# Mutating a nanobody against a MarR family regulator

The target was a MarR family transcriptional regulator from Eubacteriales.

Target sequence: MKNIGKMIHVIDVKLKRKIDRLADEYNLTLIQFIAMEHIFIASKKGDVFQRDLEAALDVRRSTISNVLGILENKGYIRRESVVCDARLKKLVLTSAGESTFIEFEQRLAQDEAQDFQVFTDDEMETLLRLLKRLSETIK

Starting nanobody, numbered sequentially like the target: EVQLVESGGGLVQAGGSLRLSCAASGSISRIYMAGWYRQAPGKQRVVVASIRSDGDTMYSNSVKGRFTISRDNAKNTVYLQMNSLKPEDTAVYYCWLLARNGAQYWGQGTQVTVSS

Computed backbone of the complex, before any changes:
């Protein structure tokens, strides 16, 4: 009997290595990319602040401050004052940051398509359905 | 030998609408992901919208709420509905398709011009 949990872990480690290699081509670390991703997605629902990333990424304030500083220096994010409170600085992706993030996502999609060629369309549909069900069940 | 056929571009007044279509000619495996890019005069080509095989979509902030990407998997065709057009939307629009076998295809581009 094979251990499904161990198999998922091994696959995850392999996928993370590929993501790290791709991020390196953009002179980004994985956590920097994840921060950009969170800002992009969360901006759909409202203003995003540093404390939101601290909570979402479960990292210390000093770590996220360094990540954001690097992203700001690269021109991928900026800080904007909130109208109702000038002390609050929301995080936004610049046009360059948004373009870089979306290009990165599309290159990941290309790599995924190449990796998953081993499955038929029906097998892939079944796999996605089963993984989604498992993901929603595990707490 | 797959070619993308883009259509629906043209001249429109501000506030108007256009619908772009992009169809793959020839034999192609299923679309894994598709998107639209645009390039304004003197600027870099940038992403406008994308759609994955599961229907998940992404939009640049400049077009969110105004543009809608969709696709017809049976026809291997991707659409971009562009509403509330602004002069700053003026650009050449390029279709991009990522097939499930990992192959990428780009269209030749279609001009969209929005006049005030």
């Amino acid at each position: 009997m094979k251990n499904i949990g161990k198999m998922i872990h091994v696959i995850d480690v392999k996928l993370k290595r590929k993501i790290d290699r791709l991020a390196d081509e953009y002179n980004l670390t994985l956590i920097q990319f994840i921060a950009m991703e969170h800002i992009f997605i969360a901006s759909k629902k409202g203003d995003v602040f540093q404390r939101d990333l601290e909570a979402a990424l479960d990292v210390r304030r000093s770590t996220i401050s360094n990540v954001l500083g690097i992203l700001e220096n690269k021109g991928y994010i900026r800080r904007e004052s909130v109208v109702c409170d000038a002390r609050l600085k929301k995080l936004v992706l610049t046009s360059a940051g948004e373009s870089t993030f979306i290009e990165f996502e599309q290159r990941l999609a290309q790599d995924e398509a190449q990796d998953f060629q081993v499955f038929t369309d029906d097998e892939m549909e079944t796999l996605l359905r089963l993984l989604k069900r498992l993901s929603e069940t595990i707490k | 030998e797959v070619q993308l056929v883009e259509s629906g571009g043209g001249l429109v007044q501000a506030g108007g609408s256009l619908r772009l279509s992009c169809a793959a000619s020839g034999s192609i495996s299923r679309i894994y992901m598709a998107g639209w890019y645009r390039q304004a005069p003197g600027k870099q080509r940038v992403v406008v919208a994308s759609i994955r095989s599961d229907g998940d979509t992404m939009y640049s902030n400049s077009v969110k709420g105004r543009f809608t990407i969709s696709r017809d998997n049976a026809k291997n065709t991707v659409y971009l509905q562009m509403n509330s057009l602004k002069p700053e939307d003026t650009a050449v629009y390029y279709c991009w398709l990522l097939a499930r076998n990992g192959a990428q295809y780009w269209g030749q581009g279609t001009q969209v011009t929005v006049s005030s």

All structures and binding outcomes here were predicted by computation, and none was measured.

Round 1. The mutation p.Thr57Gln replaced a CDR2 residue that only grazed the target's Lys44. The modelled interaction was essentially unchanged, and the starting design remained the reference. Glutamine also just brushed Lys44, so its extra length apparently added nothing.

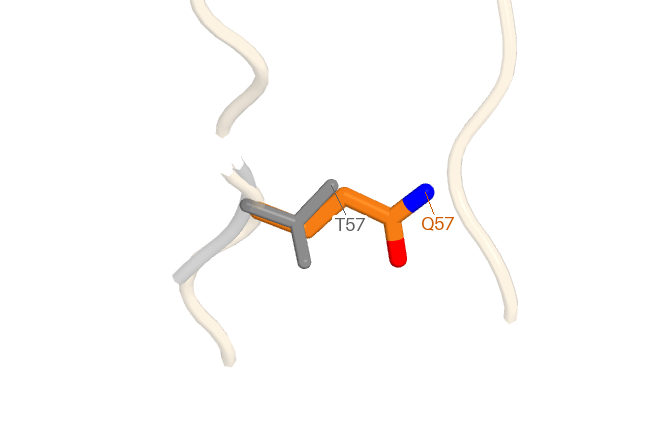
Close-up of p.Thr57Gln, with no target residue near enough to draw; close-ups show old side chains in gray, new ones in orange and target residues in blue. Dashes in these pictures mark polar contacts in a single prediction; the discussion ignores those that don't recur across predictions.

Round 2. Arg52 in CDR2 formed a salt bridge with the target's Glu112. With p.Arg52Ile, the modelled interaction weakened, and the mutation was dropped. No reliable pose emerged, perhaps because this design had too little other support to spare the charge pair.

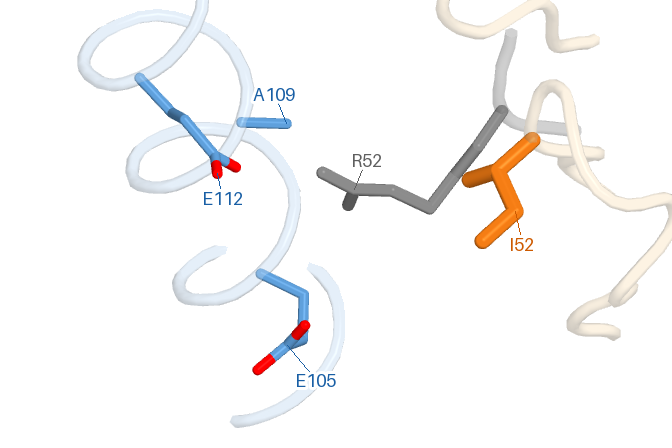
Position 52 in p.Arg52Ile, with target residues Glu105, Ala109 and Glu112.

Round 3. In CDR1, p.Tyr32Val removed a ring that lay against the target's Ala109, Glu112 and Ala113 and hydrogen-bonded to Glu112. The modelled interaction held about level, and the reference kept tyrosine. Valine made no lasting contact, suggesting that the ring contributed less than its contacts implied.

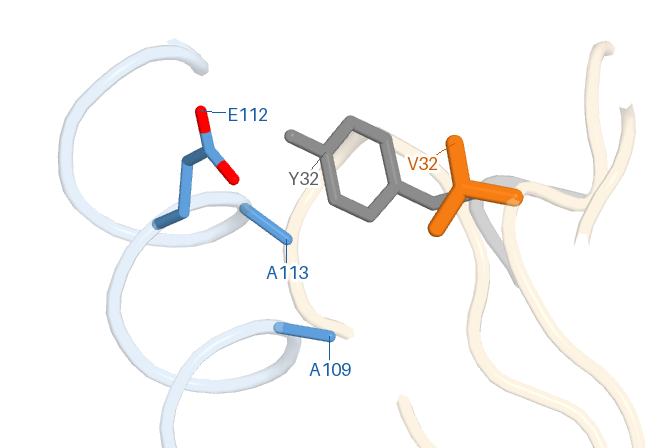
The p.Tyr32Val site beside target residues Ala109, Glu112 and Ala113.

Round 4. Gly102 in CDR3 made only glancing contact with the target's Gln110, Ala113 and Gln114. The mutation p.Gly102Ala strengthened the modelled interaction and entered the reference. Alanine packed against Ala113 and Gln114. Its methyl group probably filled a small gap on this helix and may also have stiffened the loop.

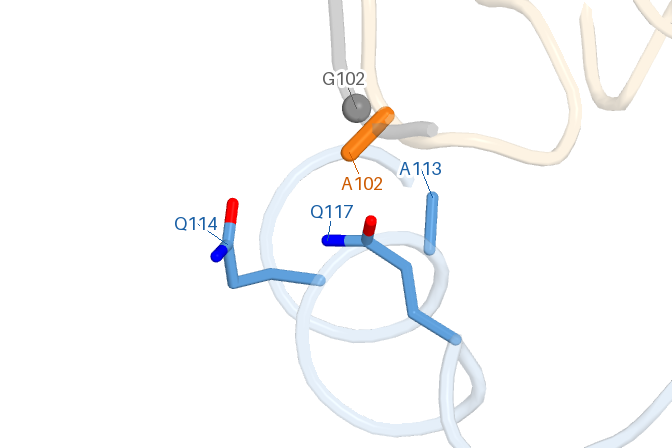
View of p.Gly102Ala with the target's Ala113, Gln114 and Gln117.

Round 5. The mutation p.Arg30Tyr replaced a CDR1 arginine that formed salt bridges with the target's Asp121 and Glu125. The modelled interaction grew weaker, so arginine stayed. Tyrosine rested on Asp121 and Met124, while the binder's Arg100 lost its packing on Met124 and moved a hydrogen bond from the target backbone at Phe116 to Gln117. A neutral ring was probably a poor substitute for a positive charge at this acidic patch.

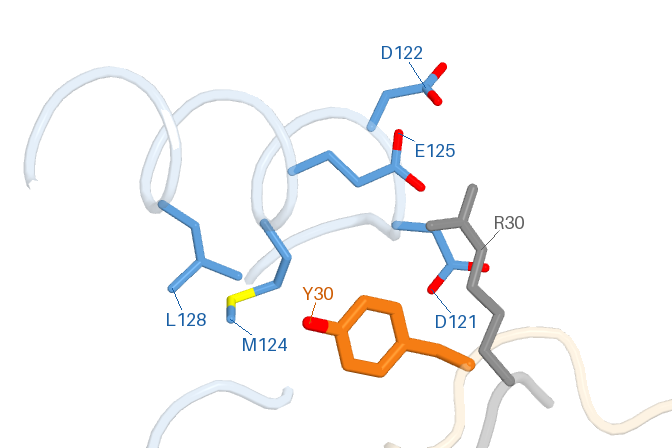
The p.Arg30Tyr site near target residues Asp121, Met124 and Glu125.

Round 6. With p.Arg52Leu, the arginine paired with the target's Glu112 was again replaced. A stronger modelled interaction resulted, and this design became the reference. Leucine scarcely reached the target's Glu105, but its neighbours shifted: the binder's Met33 took over packing on Glu105 from Met58, Met58 met the target's Ile41, and Ser60 hydrogen-bonded to the target's Glu98. This resettling may have outweighed the lost salt bridge and a few other lost contacts. Isoleucine had been tested without Ala102, so the contrast need not reflect side-chain shape alone.

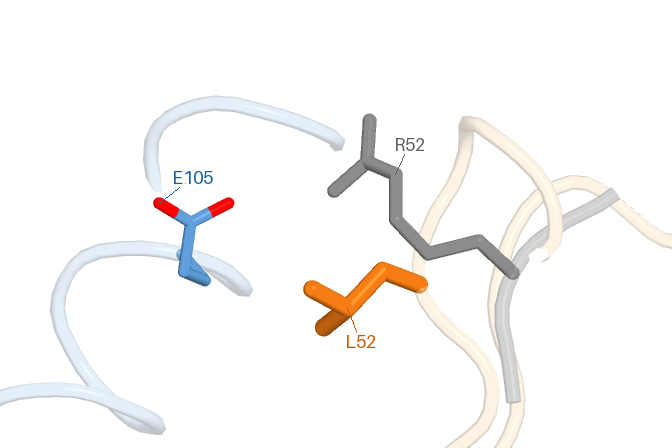
The target's Glu105 beside p.Arg52Leu, with the old binder overlaid on the new pose.

Round 7. The binder's Leu98, in CDR3, sat against the target's Ala109 and Gln110. After p.Leu98Met, the modelled interaction was much weaker, and leucine was retained. Methionine touched the same residues, but the binder's Ser60 lost its bond to the target's Glu98, and Gln104 stopped packing on Gln110. Branched leucine may have seated the binder better than flexible methionine, although the contacts hardly explain so large a drop.

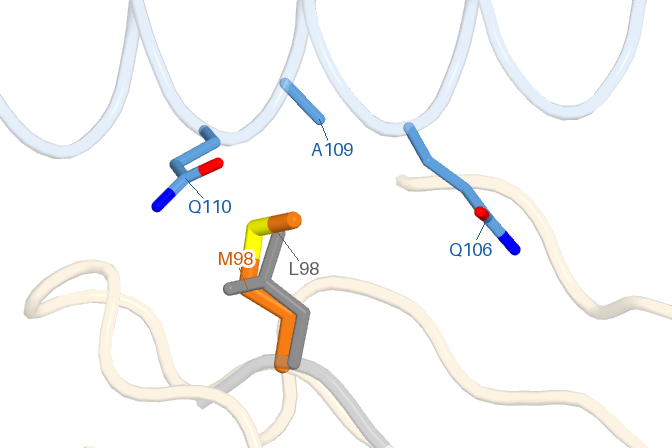
Close-up of p.Leu98Met with target residues Gln106, Ala109 and Gln110.

Round 8. The mutation p.Met33Tyr altered a CDR1 residue that packed on the target's Glu105, Gln106 and Ala109. It weakened the modelled interaction and was set aside. Tyrosine kept Gln106 and Ala109 but missed Glu105. Despite some gains elsewhere, the binder's Met58, Ser60 and Asn61 lost contacts with the target's Ile41, Glu98 and Leu93 backbone, respectively. The rigid ring probably shifted the binder.

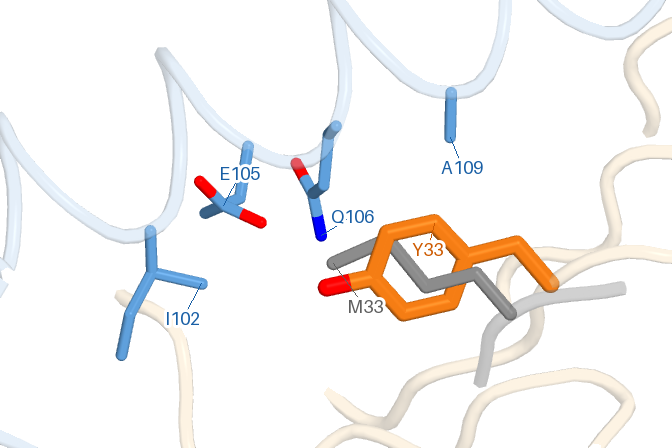
The p.Met33Tyr site among target residues Ile102, Glu105, Gln106 and Ala109.

Round 9. Next, p.Met33His put a smaller, more polar ring in place of the methionine spanning the target's Glu105, Gln106 and Ala109. The modelled interaction became far weaker, leaving the reference unchanged. Histidine lost the same contacts as tyrosine, locally and farther away. The site seemed to suit a pliable, nonpolar chain better than either ring.

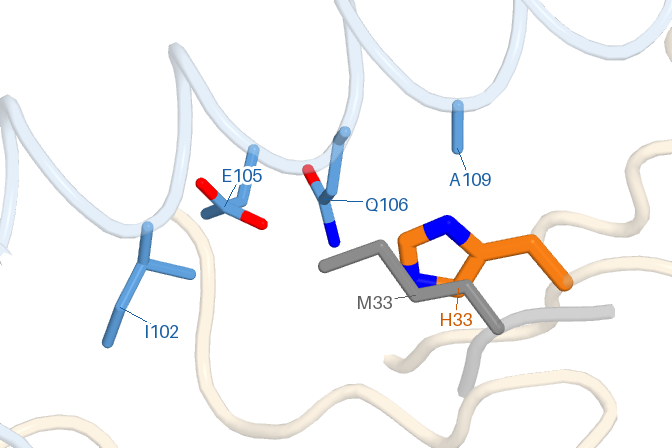
View of p.Met33His with the target's Ile102, Glu105, Gln106 and Ala109.

Round 10. Asn101 in CDR3 lightly touched the target's Gln117, and p.Asn101Gln lengthened it by one methylene group. The modelled interaction weakened sharply, so asparagine stayed. The variant could not be placed with confidence. So slight an original contact does not explain this; asparagine may instead have supported the loop's shape.

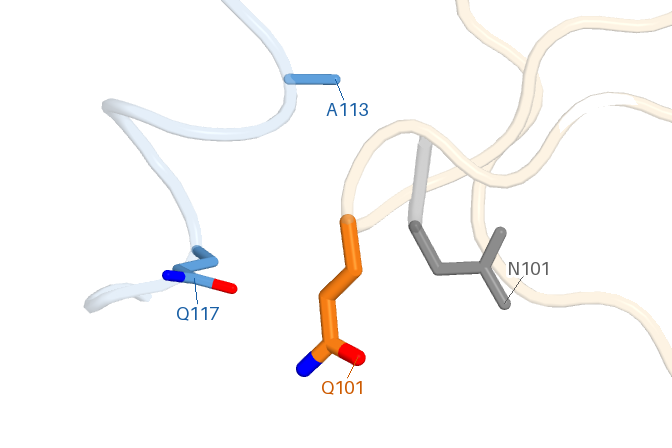
The p.Asn101Gln site near target residues Ala113 and Gln117.

Round 11. The reversion p.Ala102Gly removed the methyl group resting on the target's Ala113 and Gln114. The result was a much weaker modelled interaction, and alanine was kept. No dependable pose remained, although the starting design had tolerated glycine. Ala102 may have become more important once the Arg52 salt bridge was gone.

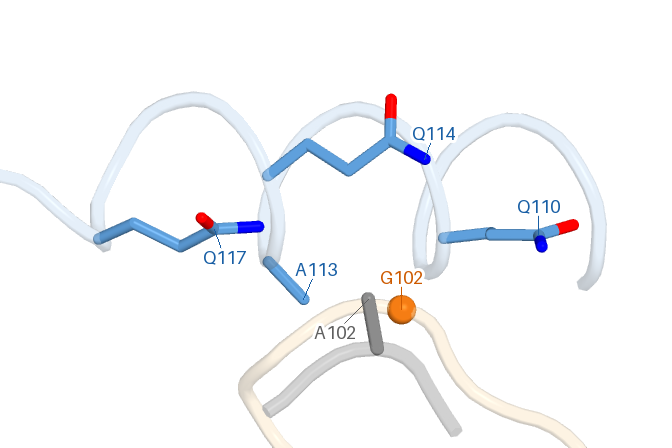
Close-up of p.Ala102Gly with target residues Gln110, Ala113, Gln114 and Gln117.

Round 12. With p.Asn101His, a ring replaced the amide at the edge of the target's Gln117. The modelled interaction was far weaker, and the mutation was discarded. As with glutamine, the pose was uncertain. Both replacements were larger than asparagine, hinting at a limit set by space or loop geometry.

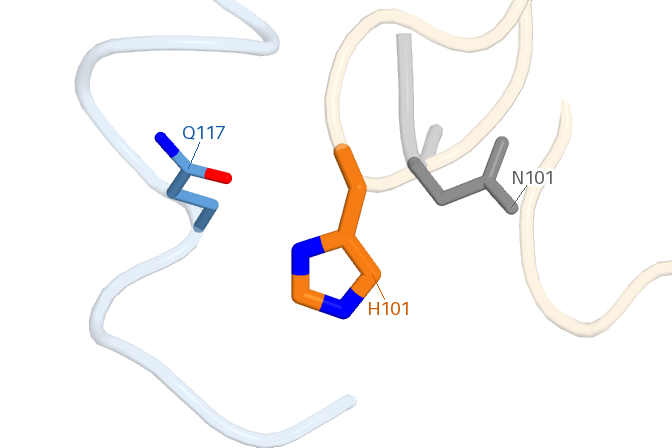
The target's Gln117 beside p.Asn101His.

Round 13. The mutation p.Ala102Trp introduced a bulky indole where alanine met the target's Ala113 and Gln114. The modelled interaction weakened greatly, and the reference stood. No convincing pose was found. Tryptophan was probably too large to fit against the helix, just as glycine seemed too small.

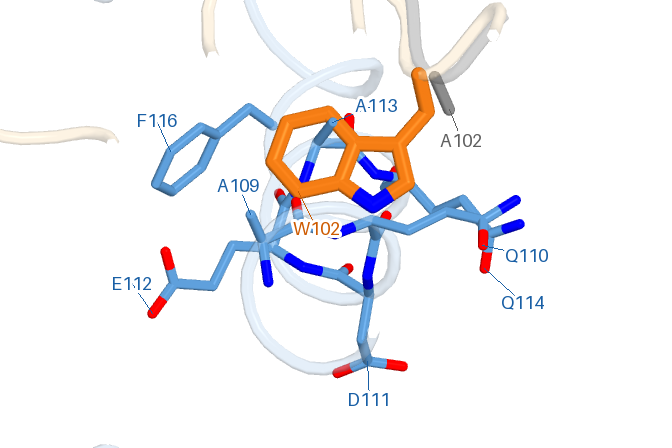
The p.Ala102Trp variant overlaid on the earlier design's pose, with target residues including Gln110, Ala113 and Gln114.

Round 14. The binder's Leu52 was only marginally in contact with the target's Glu105. Under p.Leu52Tyr, the modelled interaction became weaker, so leucine remained. Tyrosine hydrogen-bonded to Glu105, but the binder's Met33 lost its packing on Glu105 and Gln106, and Met58 left the target's Ile41. The new bond apparently did not repay the disturbance to its neighbours.

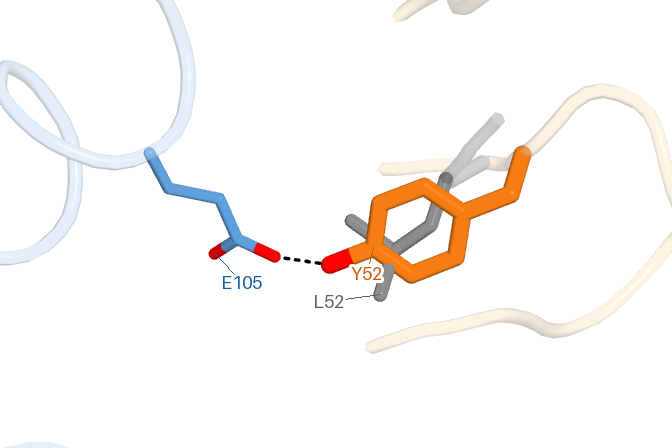
The p.Leu52Tyr site and the target's Glu105, with the old binder overlaid on the new pose.

Round 15. Met58 in CDR2 lay on a hydrophobic patch formed by the target's Phe40, Ile41, Phe101 and Ile102. The mutation p.Met58Val made the modelled interaction much stronger and was carried into the reference. Valine kept only Phe40 and Ile41, but the binder's Leu52, Asp56 and Tyr59 now packed on the target's Phe101, Ile41 and Lys44, respectively. The shorter side chain probably let the surrounding strands settle closer.

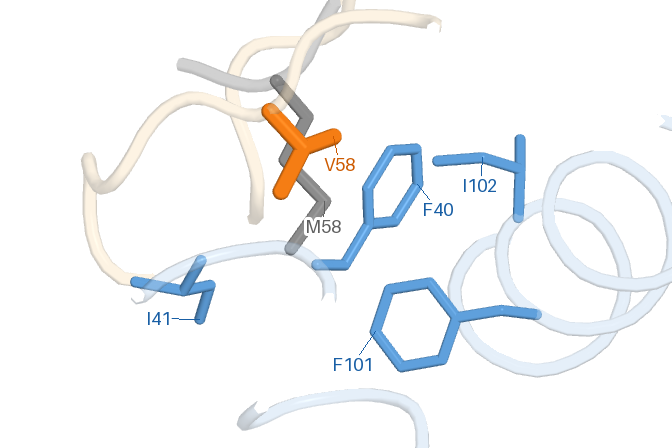
View of p.Met58Val with target residues Phe40, Ile41, Phe101 and Ile102.

Round 16. The mutation p.Ser50Gly removed a CDR2 side chain that skimmed the target's Ile102. Little changed in the modelled interaction, and serine was kept. Glycine had no persistent contact, suggesting that this side chain mattered little.

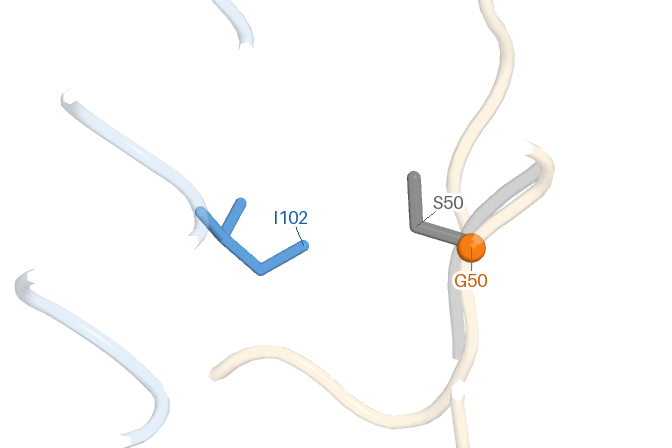
The p.Ser50Gly site beside the target's Ile102.

The best design was the reference from round 15, carrying p.Arg52Leu + p.Met58Val + p.Gly102Ala. Its interface was confidently predicted, and its modelled interaction was much stronger than that of the starting nanobody.

Final sequence: EVQLVESGGGLVQAGGSLRLSCAASGSISRIYMAGWYRQAPGKQRVVVASILSDGDTVYSNSVKGRFTISRDNAKNTVYLQMNSLKPEDTAVYYCWLLARNAAQYWGQGTQVTVSS

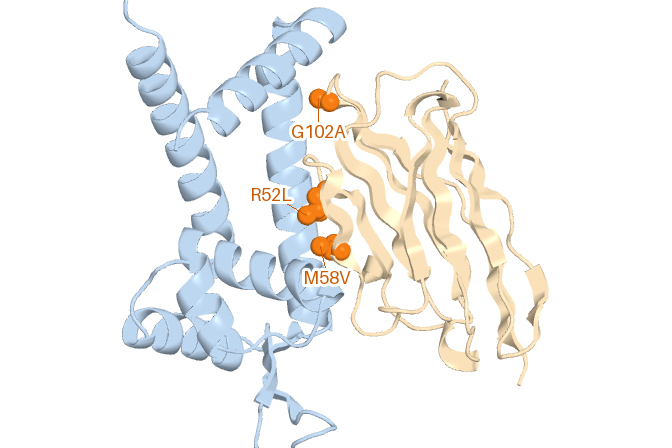
The whole final complex, with the target in pale blue, the binder in pale orange and the side chains that differ from the start as orange spheres.

Against this target, the predictions favored close-fitting nonpolar side chains of modest size. These were valine at binder position 58 on the target's Phe40 and Ile41, leucine at 52 beside Phe101, and alanine at 102 against Ala113 and Gln114. Along the target helix from Glu105 to Gln110, they favored methionine at binder position 33 and leucine at 98. At the acidic end, they preferred arginine at 30 facing the target's Asp121 and Glu125, and they preferred asparagine at 101 near Gln117. The binder's Arg100 also paired with Asp121, and its Ser60 and Asn61 hydrogen-bonded to the target's Glu98, but these positions were never varied.

The changes tried at binder positions 32, 50 and 57 made little predicted difference. The predictions argued against rings at 30, 33 and 52, methionine at 98, larger residues at 101, and either glycine or tryptophan at 102. Overall, they favored side chains that appeared to let their neighbours pack well, even when the mutated residue itself touched less of the target.